The target was a DUF3858 domain-containing protein from Flavobacterium.

Target sequence: MLFFLNEKNPFKQEKREYPVDFGFPFAKRYAITITLPDNFEVENLPKSLGLIMEDNLGVFKFDVAVVDKKIQLSMIHQINEAIFPVDKYEMLKEYYKTMIAKQTEKIVLKRI

Starting nanobody sequence: QVQLVESGGGSVQAGGSLRLSCAASGRTISTYLMAWFRQAPGKERENVAVISPRGNLKYYAESVKGRFTISRDNAKNTVYLQMNSLKPEDTAVYYCAAKRDFGPLSWKESKYSYWGQGTQVTVSS

This is the structural model for those sequences.
Amino acid sequence: MLFFLNEKNPFKQEKREYPVDFGFPFAKRYAITITLPDNFEVENLPKSLGLIMEDNLGVFKFDVAVVDKKIQLSMIHQINEAIFPVDKYEMLKEYYKTMIAKQTEKIVLKRI
Amino acid sequence: QVQLVESGGGSVQAGGSLRLSCAASGRTISTYLMAWFRQAPGKERENVAVISPRGNLKYYAESVKGRFTISRDNAKNTVYLQMNSLKPEDTAVYYCAAKRDFGPLSWKESKYSYWGQGTQVTVSS
């Protein structure tokens, strides 16, 4: 379950007349360890991935693994420019759609 | 309606490089989401990389990030997979796949409507 990391897509408009202004470049980093109950094991994990914008404009990295009955999850969402010109809007919208789709994937547990 | 033909597979020593091509015909793929998948013997087919229609957003499986590069040339109606620093674990049949949609990039094979026949890549120690 990744709902506690769920970001909402701020880019709802089909087209945009103004640049997107984040105010500053930023990185959001999460490192989360989930200890499984003794009577459960992982049935399915989301796959780890990297999502990369052109020109080093941004990156989303999602890593998940099971180590010693612990689910170890790390996530980086990095935006390397404060201002995105109008011609980058479609790319930025697709980036957020893809990132959010990944963040809502389920970790499936099964009872032993 | 869209035909995809992969090429460029072969045998190579570990640490070597190969470049796969996926030639599309029947329709231009400039509005298609394009992907590479691979299937190793005895394993489920898995996504390797995805590229947006304009080529400005790319997705990589963690196992290939930093070693593989997906690219496209829409004028040639072709998608490429540059594979560097190859490992024996990369041995598989590689498939090109296409999906017509603006939706989020998808790593799920069930979302792809068009598939090539595959090209074999073998990496020896």
């Amino acid at each position: 379950m990744l709902f506690f990391l769920n970001e909402k897509n701020p880019f709802k408009q089909e087209k945009r007349e103004y640049p997107v202004d984040f105010g500053f470049p930023f990185a959001k980093r999460y490192a989360i360890t989930i200890t499984l109950p003794d009577n459960f094991e992982v049935e399915n994990l989301p796959k780890s991935l990297g999502l990369i914008m052109e020109d080093n404009l941004g990156v989303f990295k999602f890593d998940v693994a099971v180590v010693d009955k612990k689910i170890q999850l790390s996530m980086i969402h990095q935006i390397n420019e404060a201002i995105f010109p109008v011609d980058k809007y479609e790319m930025l919208k697709e980036y957020y759609k893809t990132m959010i789709a990944k963040q809502t994937e389920k970790i499936v547990l099964k009872r032993i | 309606q869209v035909q995809l033909v992969e090429s460029g597979g072969g045998s190579v020593q570990a640490g070597g490089s190969l470049r796969l091509s996926c030639a599309a015909s029947g329709r231009t793929i400039s509005t298609y989401l394009m992907a590479w998948f691979r299937q190793a013997p005895g394993k489920e087919r898995e996504n390797v990389a995805v590229i947006s229609p304009r080529g400005n957003l790319k997705y990589y499986a963690e196992s290939v990030k930093g070693r593989f590069t997906i690219s496209r040339d829409n004028a040639k109606n072709t998608v490429y997979l540059q594979m560097n620093s190859l490992k024996p674990e990369d041995t598989a049949v590689y498939y090109c796949a296409a999906k017509r949609d603006f939706g989020p990039l998808s790593w799920k094979e069930s979302k792809y409507s068009y598939w090539g026949q595959g090209t074999q890549v073998t990496v020896s120690s």

Every structure and binding outcome described here was predicted by computation, and none was measured.

The first mutant, G103L in the binder's CDR3 (numbered sequentially along each chain), had a far worse predicted interface than the starting design, which remained the incumbent. G103 had only grazed target E94, and with leucine there the binder could not be placed reliably. The loop may have needed glycine's small size or backbone freedom.

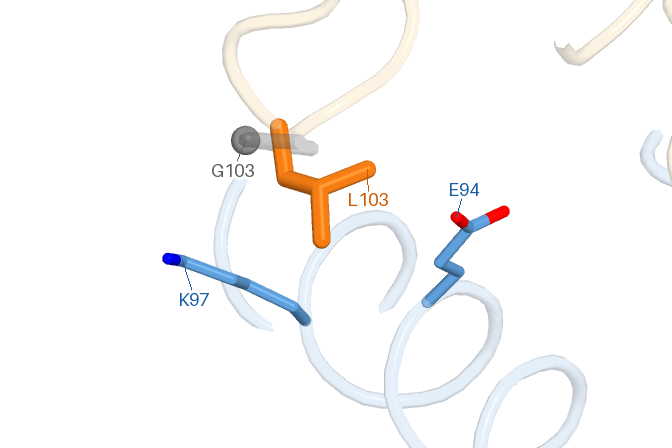
G103L beside target E94 and K97, with the old side chain in gray, the new one in orange and target residues in blue. Here and below, any dashes link polar atoms that lie close in one sampled model; the discussion ignores those that don't recur across predictions.

L57K, in CDR2, lost to the incumbent by a wide margin in predicted binding. L57 had nestled against target L51, M53, E94 and Y95, whereas the mutant had no dependable pose. Burying a charge in this largely hydrophobic patch was probably costly, even with E94 nearby.

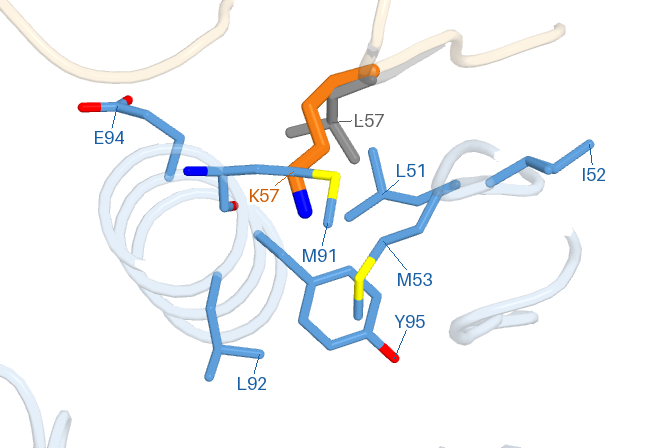
L57K overlaid on the earlier design's pose, among target L51, M53, E94 and Y95.

The binder with L57F was predicted to fall far short of the incumbent. Phenylalanine kept the hydrophobic character that suited target L51, M53 and Y95, yet no convincing complex emerged. Together with the lysine result, this suggested that the patch selected for leucine's size and shape as well as its chemistry.

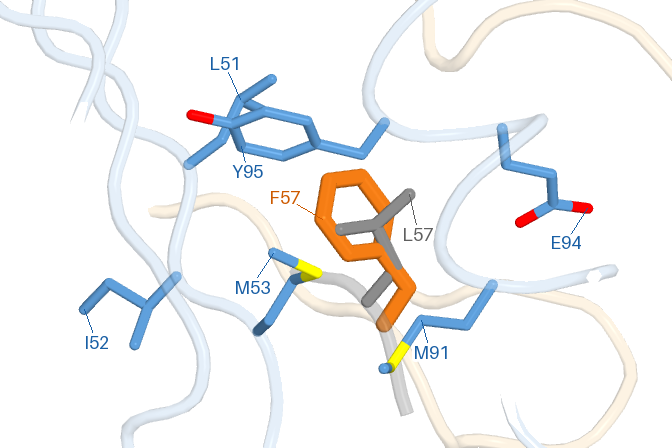
L57F among target L51, M53, M91, E94 and Y95.

The consequence of Y59W, in CDR2, was weaker predicted binding. Y59 had rested against target L49, on a strand, and the mutant's placement was uncertain. The larger indole may have fitted poorly there, although the loss was milder than those at binder position 57.

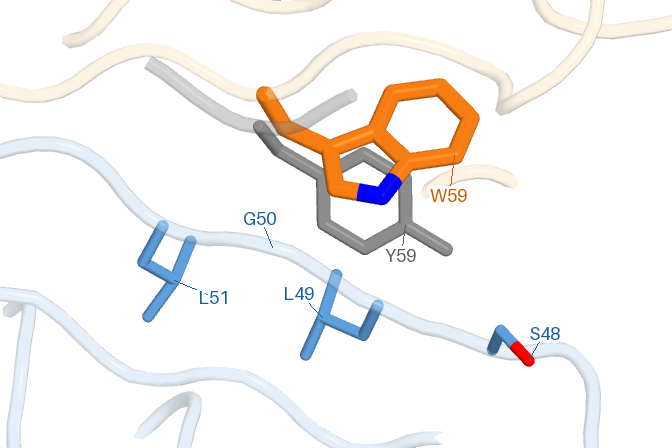
Y59W beside target S48, L49, G50 and L51.

Relative to the incumbent, L57Q/F102H greatly weakened the modelled association. Glutamine put a polar amide where L57 had met the hydrophobic patch, while histidine replaced a CDR3 residue that only brushed target E90 and E94. No reliable pose remained. The earlier mutants made L57Q the likelier cause, but its effect was not isolated.

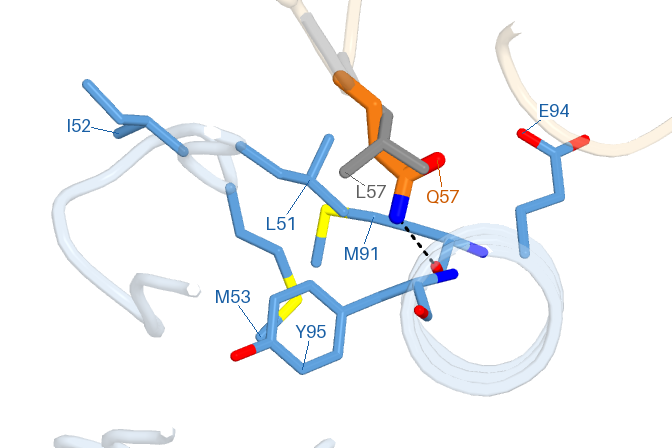
L57Q among target L51, M53, M91, E94 and Y95.

The takeaway for N56K was that predicted binding deteriorated sharply. In CDR2, N56 had formed a backbone-to-backbone hydrogen bond with target E54 and lain against E54 and M91. Lysine could in principle have kept that bond and paired with a nearby acid, but it gave no trustworthy complex, so the contacts left the loss unexplained.

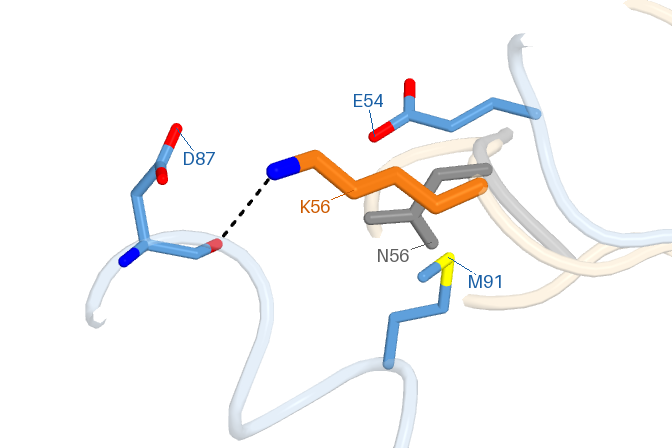
N56K beside target E54, D87 and M91.

The predicted interface for G103Q was far worse than the incumbent's. Glutamine offered hydrogen bonding where glycine had scarcely reached target E94, but the binder found no settled position. A polar side chain had now failed like a hydrophobic one, which pointed toward crowding or loop geometry.

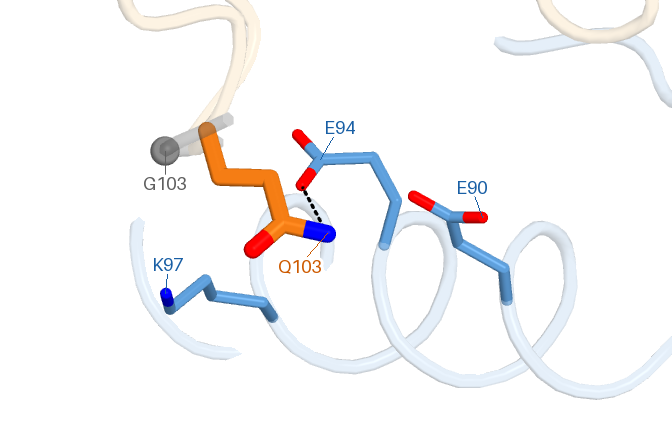
G103Q beside target E90, E94 and K97.

Between G103T and the incumbent, the predicted advantage lay heavily with the incumbent. Threonine was shorter than the previous replacements, yet glycine's light contact with target E94 again gave way to an uncertain pose. Its branched side chain restricts the backbone, consistent with a loop that needed glycine's freedom.

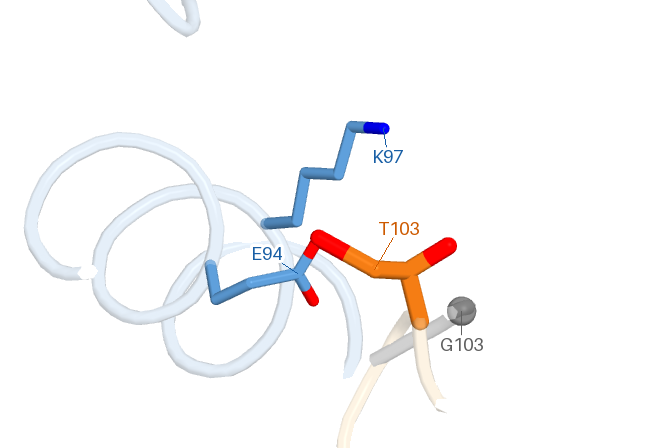
G103T beside target E94 and K97.

The binder with G103L/L105N badly underperformed the incumbent in the predictions. G103 had skimmed target E94, and the backbone of L105, also in CDR3, had hydrogen-bonded to target T98. Neither new residue could be placed with confidence. G103L had been damaging alone, so this showed only that L105N did not rescue it.

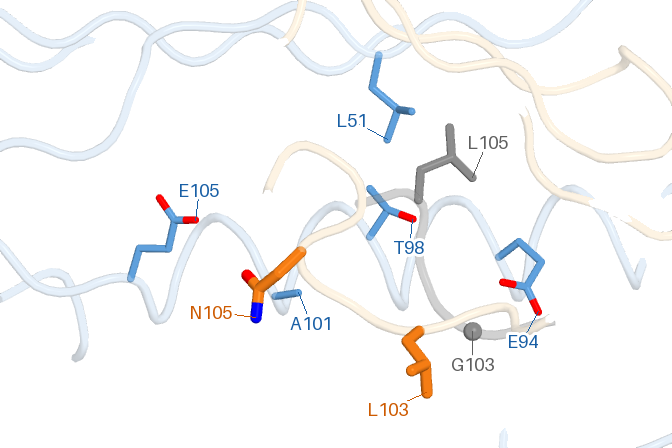
G103L/L105N overlaid on the earlier design's pose, with target L51, E94, T98, A101 and E105.

S106I, in CDR3, resulted in stronger predicted binding, and this mutant became the incumbent. Serine had made no consistent target contact, whereas isoleucine packed against T98 on a target helix. Binder W107 also gained contact with target A101, while the hydrogen bond from the binder's L105 backbone to T98 disappeared. The added nonpolar packing plausibly outweighed that loss.

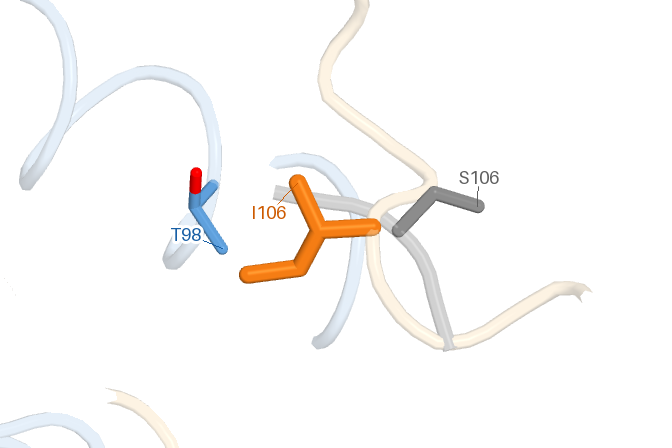
S106I beside target T98.

Relative to the new incumbent, P104S greatly weakened the predicted association. The CDR3 proline had sat against target K97 and A101, both of which serine hardly reached. Losing the ring probably removed both a nonpolar surface for the helix and a constraint on the loop's shape.

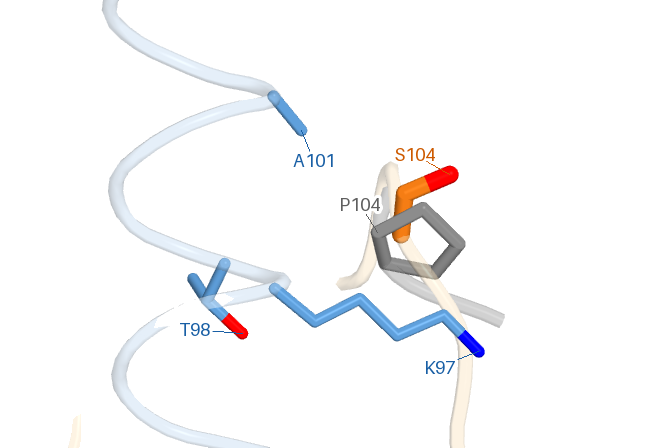
P104S beside target K97, T98 and A101.

For R54K/F102T, the takeaway was improved predicted binding, and both mutations joined S106I in the incumbent. In CDR2, R54 had formed a salt bridge with target E90 in the starting design but only grazed D87 and E90 after S106I, and K54 restored that bridge. In CDR3, F102 had lightly touched target E94 and K97, whereas T102 made a backbone hydrogen bond to K97. Either polar contact could have helped, since neither mutation was tried alone.

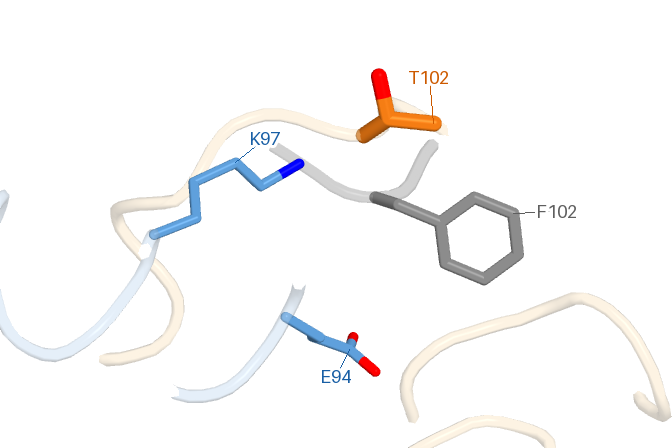
F102T beside target E94 and K97.

The predicted interface for I106L was worse than the incumbent's, so isoleucine stayed. I106 had pressed against target T98, but leucine made only glancing contact. As the two residues are isomers, the difference probably lay in shape, with isoleucine's branch near the backbone putting bulk where T98 could meet it.

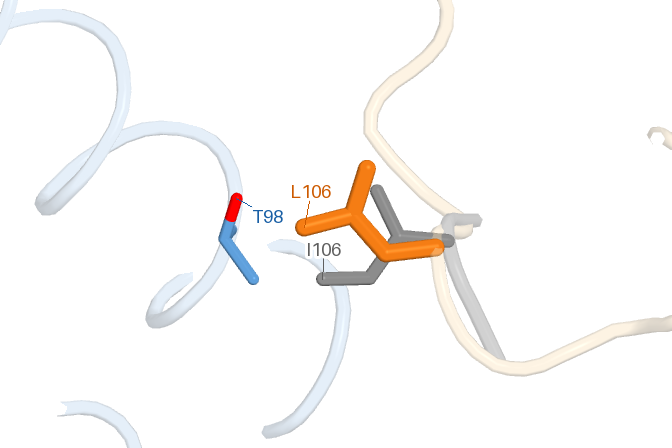
I106L beside target T98.

N56R/Y59R against the incumbent gave a large predicted advantage to the incumbent. R56 kept asparagine's contacts with target E54 and M91, and added salt bridges to E54 and D87 and a hydrogen bond to the D87 backbone. Y59, which in this incumbent lay against target L51 and T98, gave way to an arginine that packed against L49 and came close to the like-charged target K102.

The CDR3 contacts shifted too. Binder P104 traded target A101 for T98, and L105 regained its backbone bond to T98, while T102 lost its bond to K97 and I106 its packing on T98. Repulsion and a disturbed fit against the helix may have outweighed the new salt bridges, though neither mutation could be blamed alone.

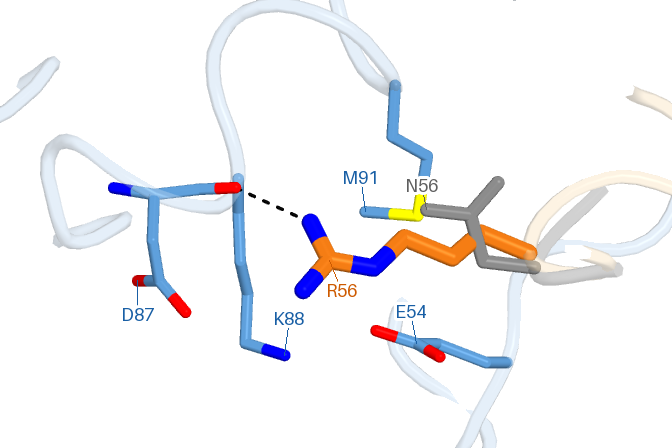
N56R beside target E54, D87, K88 and M91.

The binder with L57R/P104F was predicted to trail the incumbent by a long way and had no credible pose. Arginine replaced the leucine lying against target L51, M53, E94 and Y95, and bulky phenylalanine replaced the proline against K97 and A101. Both positions had already proved sensitive, so either mutation might have sufficed.

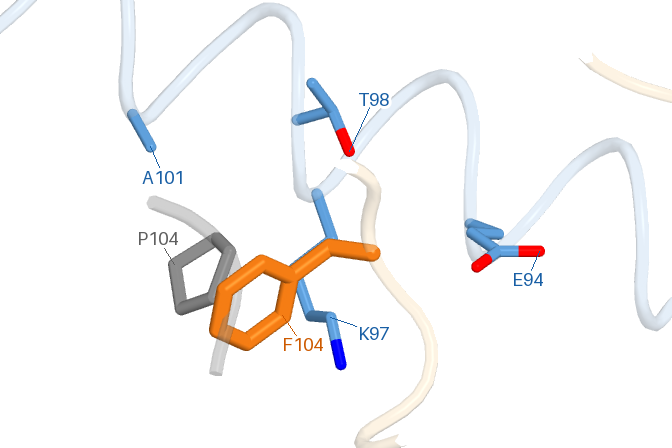
P104F overlaid on the earlier design's pose, with target E94, K97, T98 and A101.

The consequence of S52N, in CDR2, was strengthened predicted binding, and the mutation was kept. Serine had lacked any persistent target contact, while asparagine lay against target E94 and hydrogen-bonded to it. Its longer side chain probably brought a donor within reach of the carboxylate. The gain came despite the loss of the bond from the binder's T102 backbone to target K97.

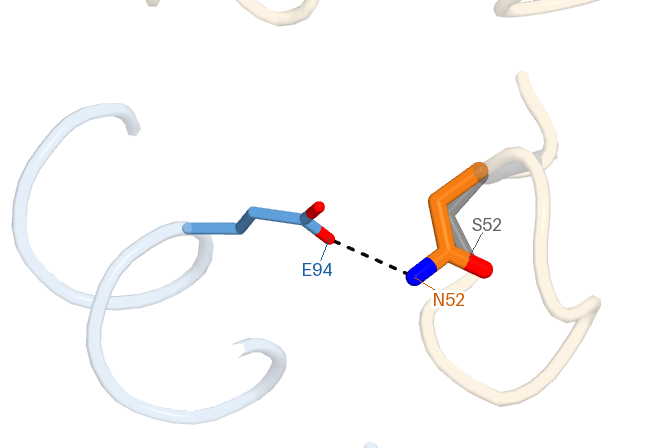
S52N beside target E94.

The best design overall carried S52N/R54K/F102T/S106I. It was predicted to bind far better than the starting design, with a confidently modelled interface.

Final sequence: QVQLVESGGGSVQAGGSLRLSCAASGRTISTYLMAWFRQAPGKERENVAVINPKGNLKYYAESVKGRFTISRDNAKNTVYLQMNSLKPEDTAVYYCAAKRDTGPLIWKESKYSYWGQGTQVTVSS

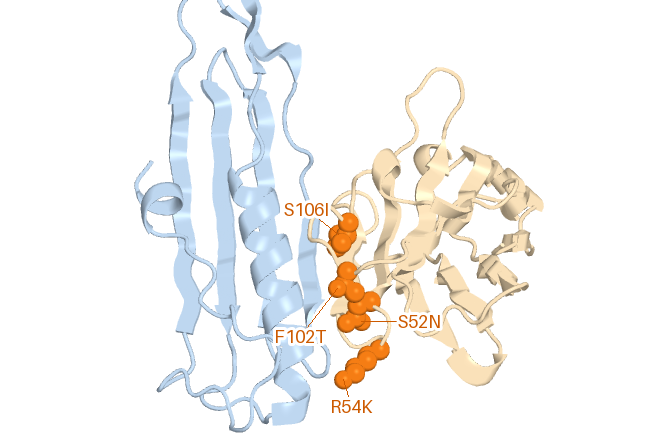
The whole final complex, with the target in pale blue, the binder in pale orange and the side chains of S52N/R54K/F102T/S106I as orange spheres.

The predictions favored a binder that ran along the target's S48 to E54 segment and packed against the neighboring helix. Binder N56, K58, Y60 and E62 made backbone-to-backbone hydrogen bonds with target E54, I52, G50 and S48, respectively, so the framework shared this work with CDR2. The preferred binder side chains were leucine at 57 for the patch around target L51, M53 and Y95, tyrosine at 59 against L49, asparagine at 56 against E54 and M91, and asparagine at 52 as a donor to E94.

In CDR3, the predictions favored glycine at 103, proline at 104 against target K97 and T98, and isoleucine at 106. Binder W107 lay against target A101, K102 and E105 and hydrogen-bonded to E105, which also formed a salt bridge with binder K108, but neither binder position was varied. K54 and T102 were supported only as a pair, and their contacts, like that of I106, were not prominent in the final model.

The changes to avoid, on these predictions, were adding a side chain at binder position 103, putting charged, polar or aromatic residues at 57, replacing P104, enlarging Y59 to tryptophan and swapping I106 for leucine. Every mutant with a positive charge at 56 or 59 also fared far worse, even when it gained salt bridges.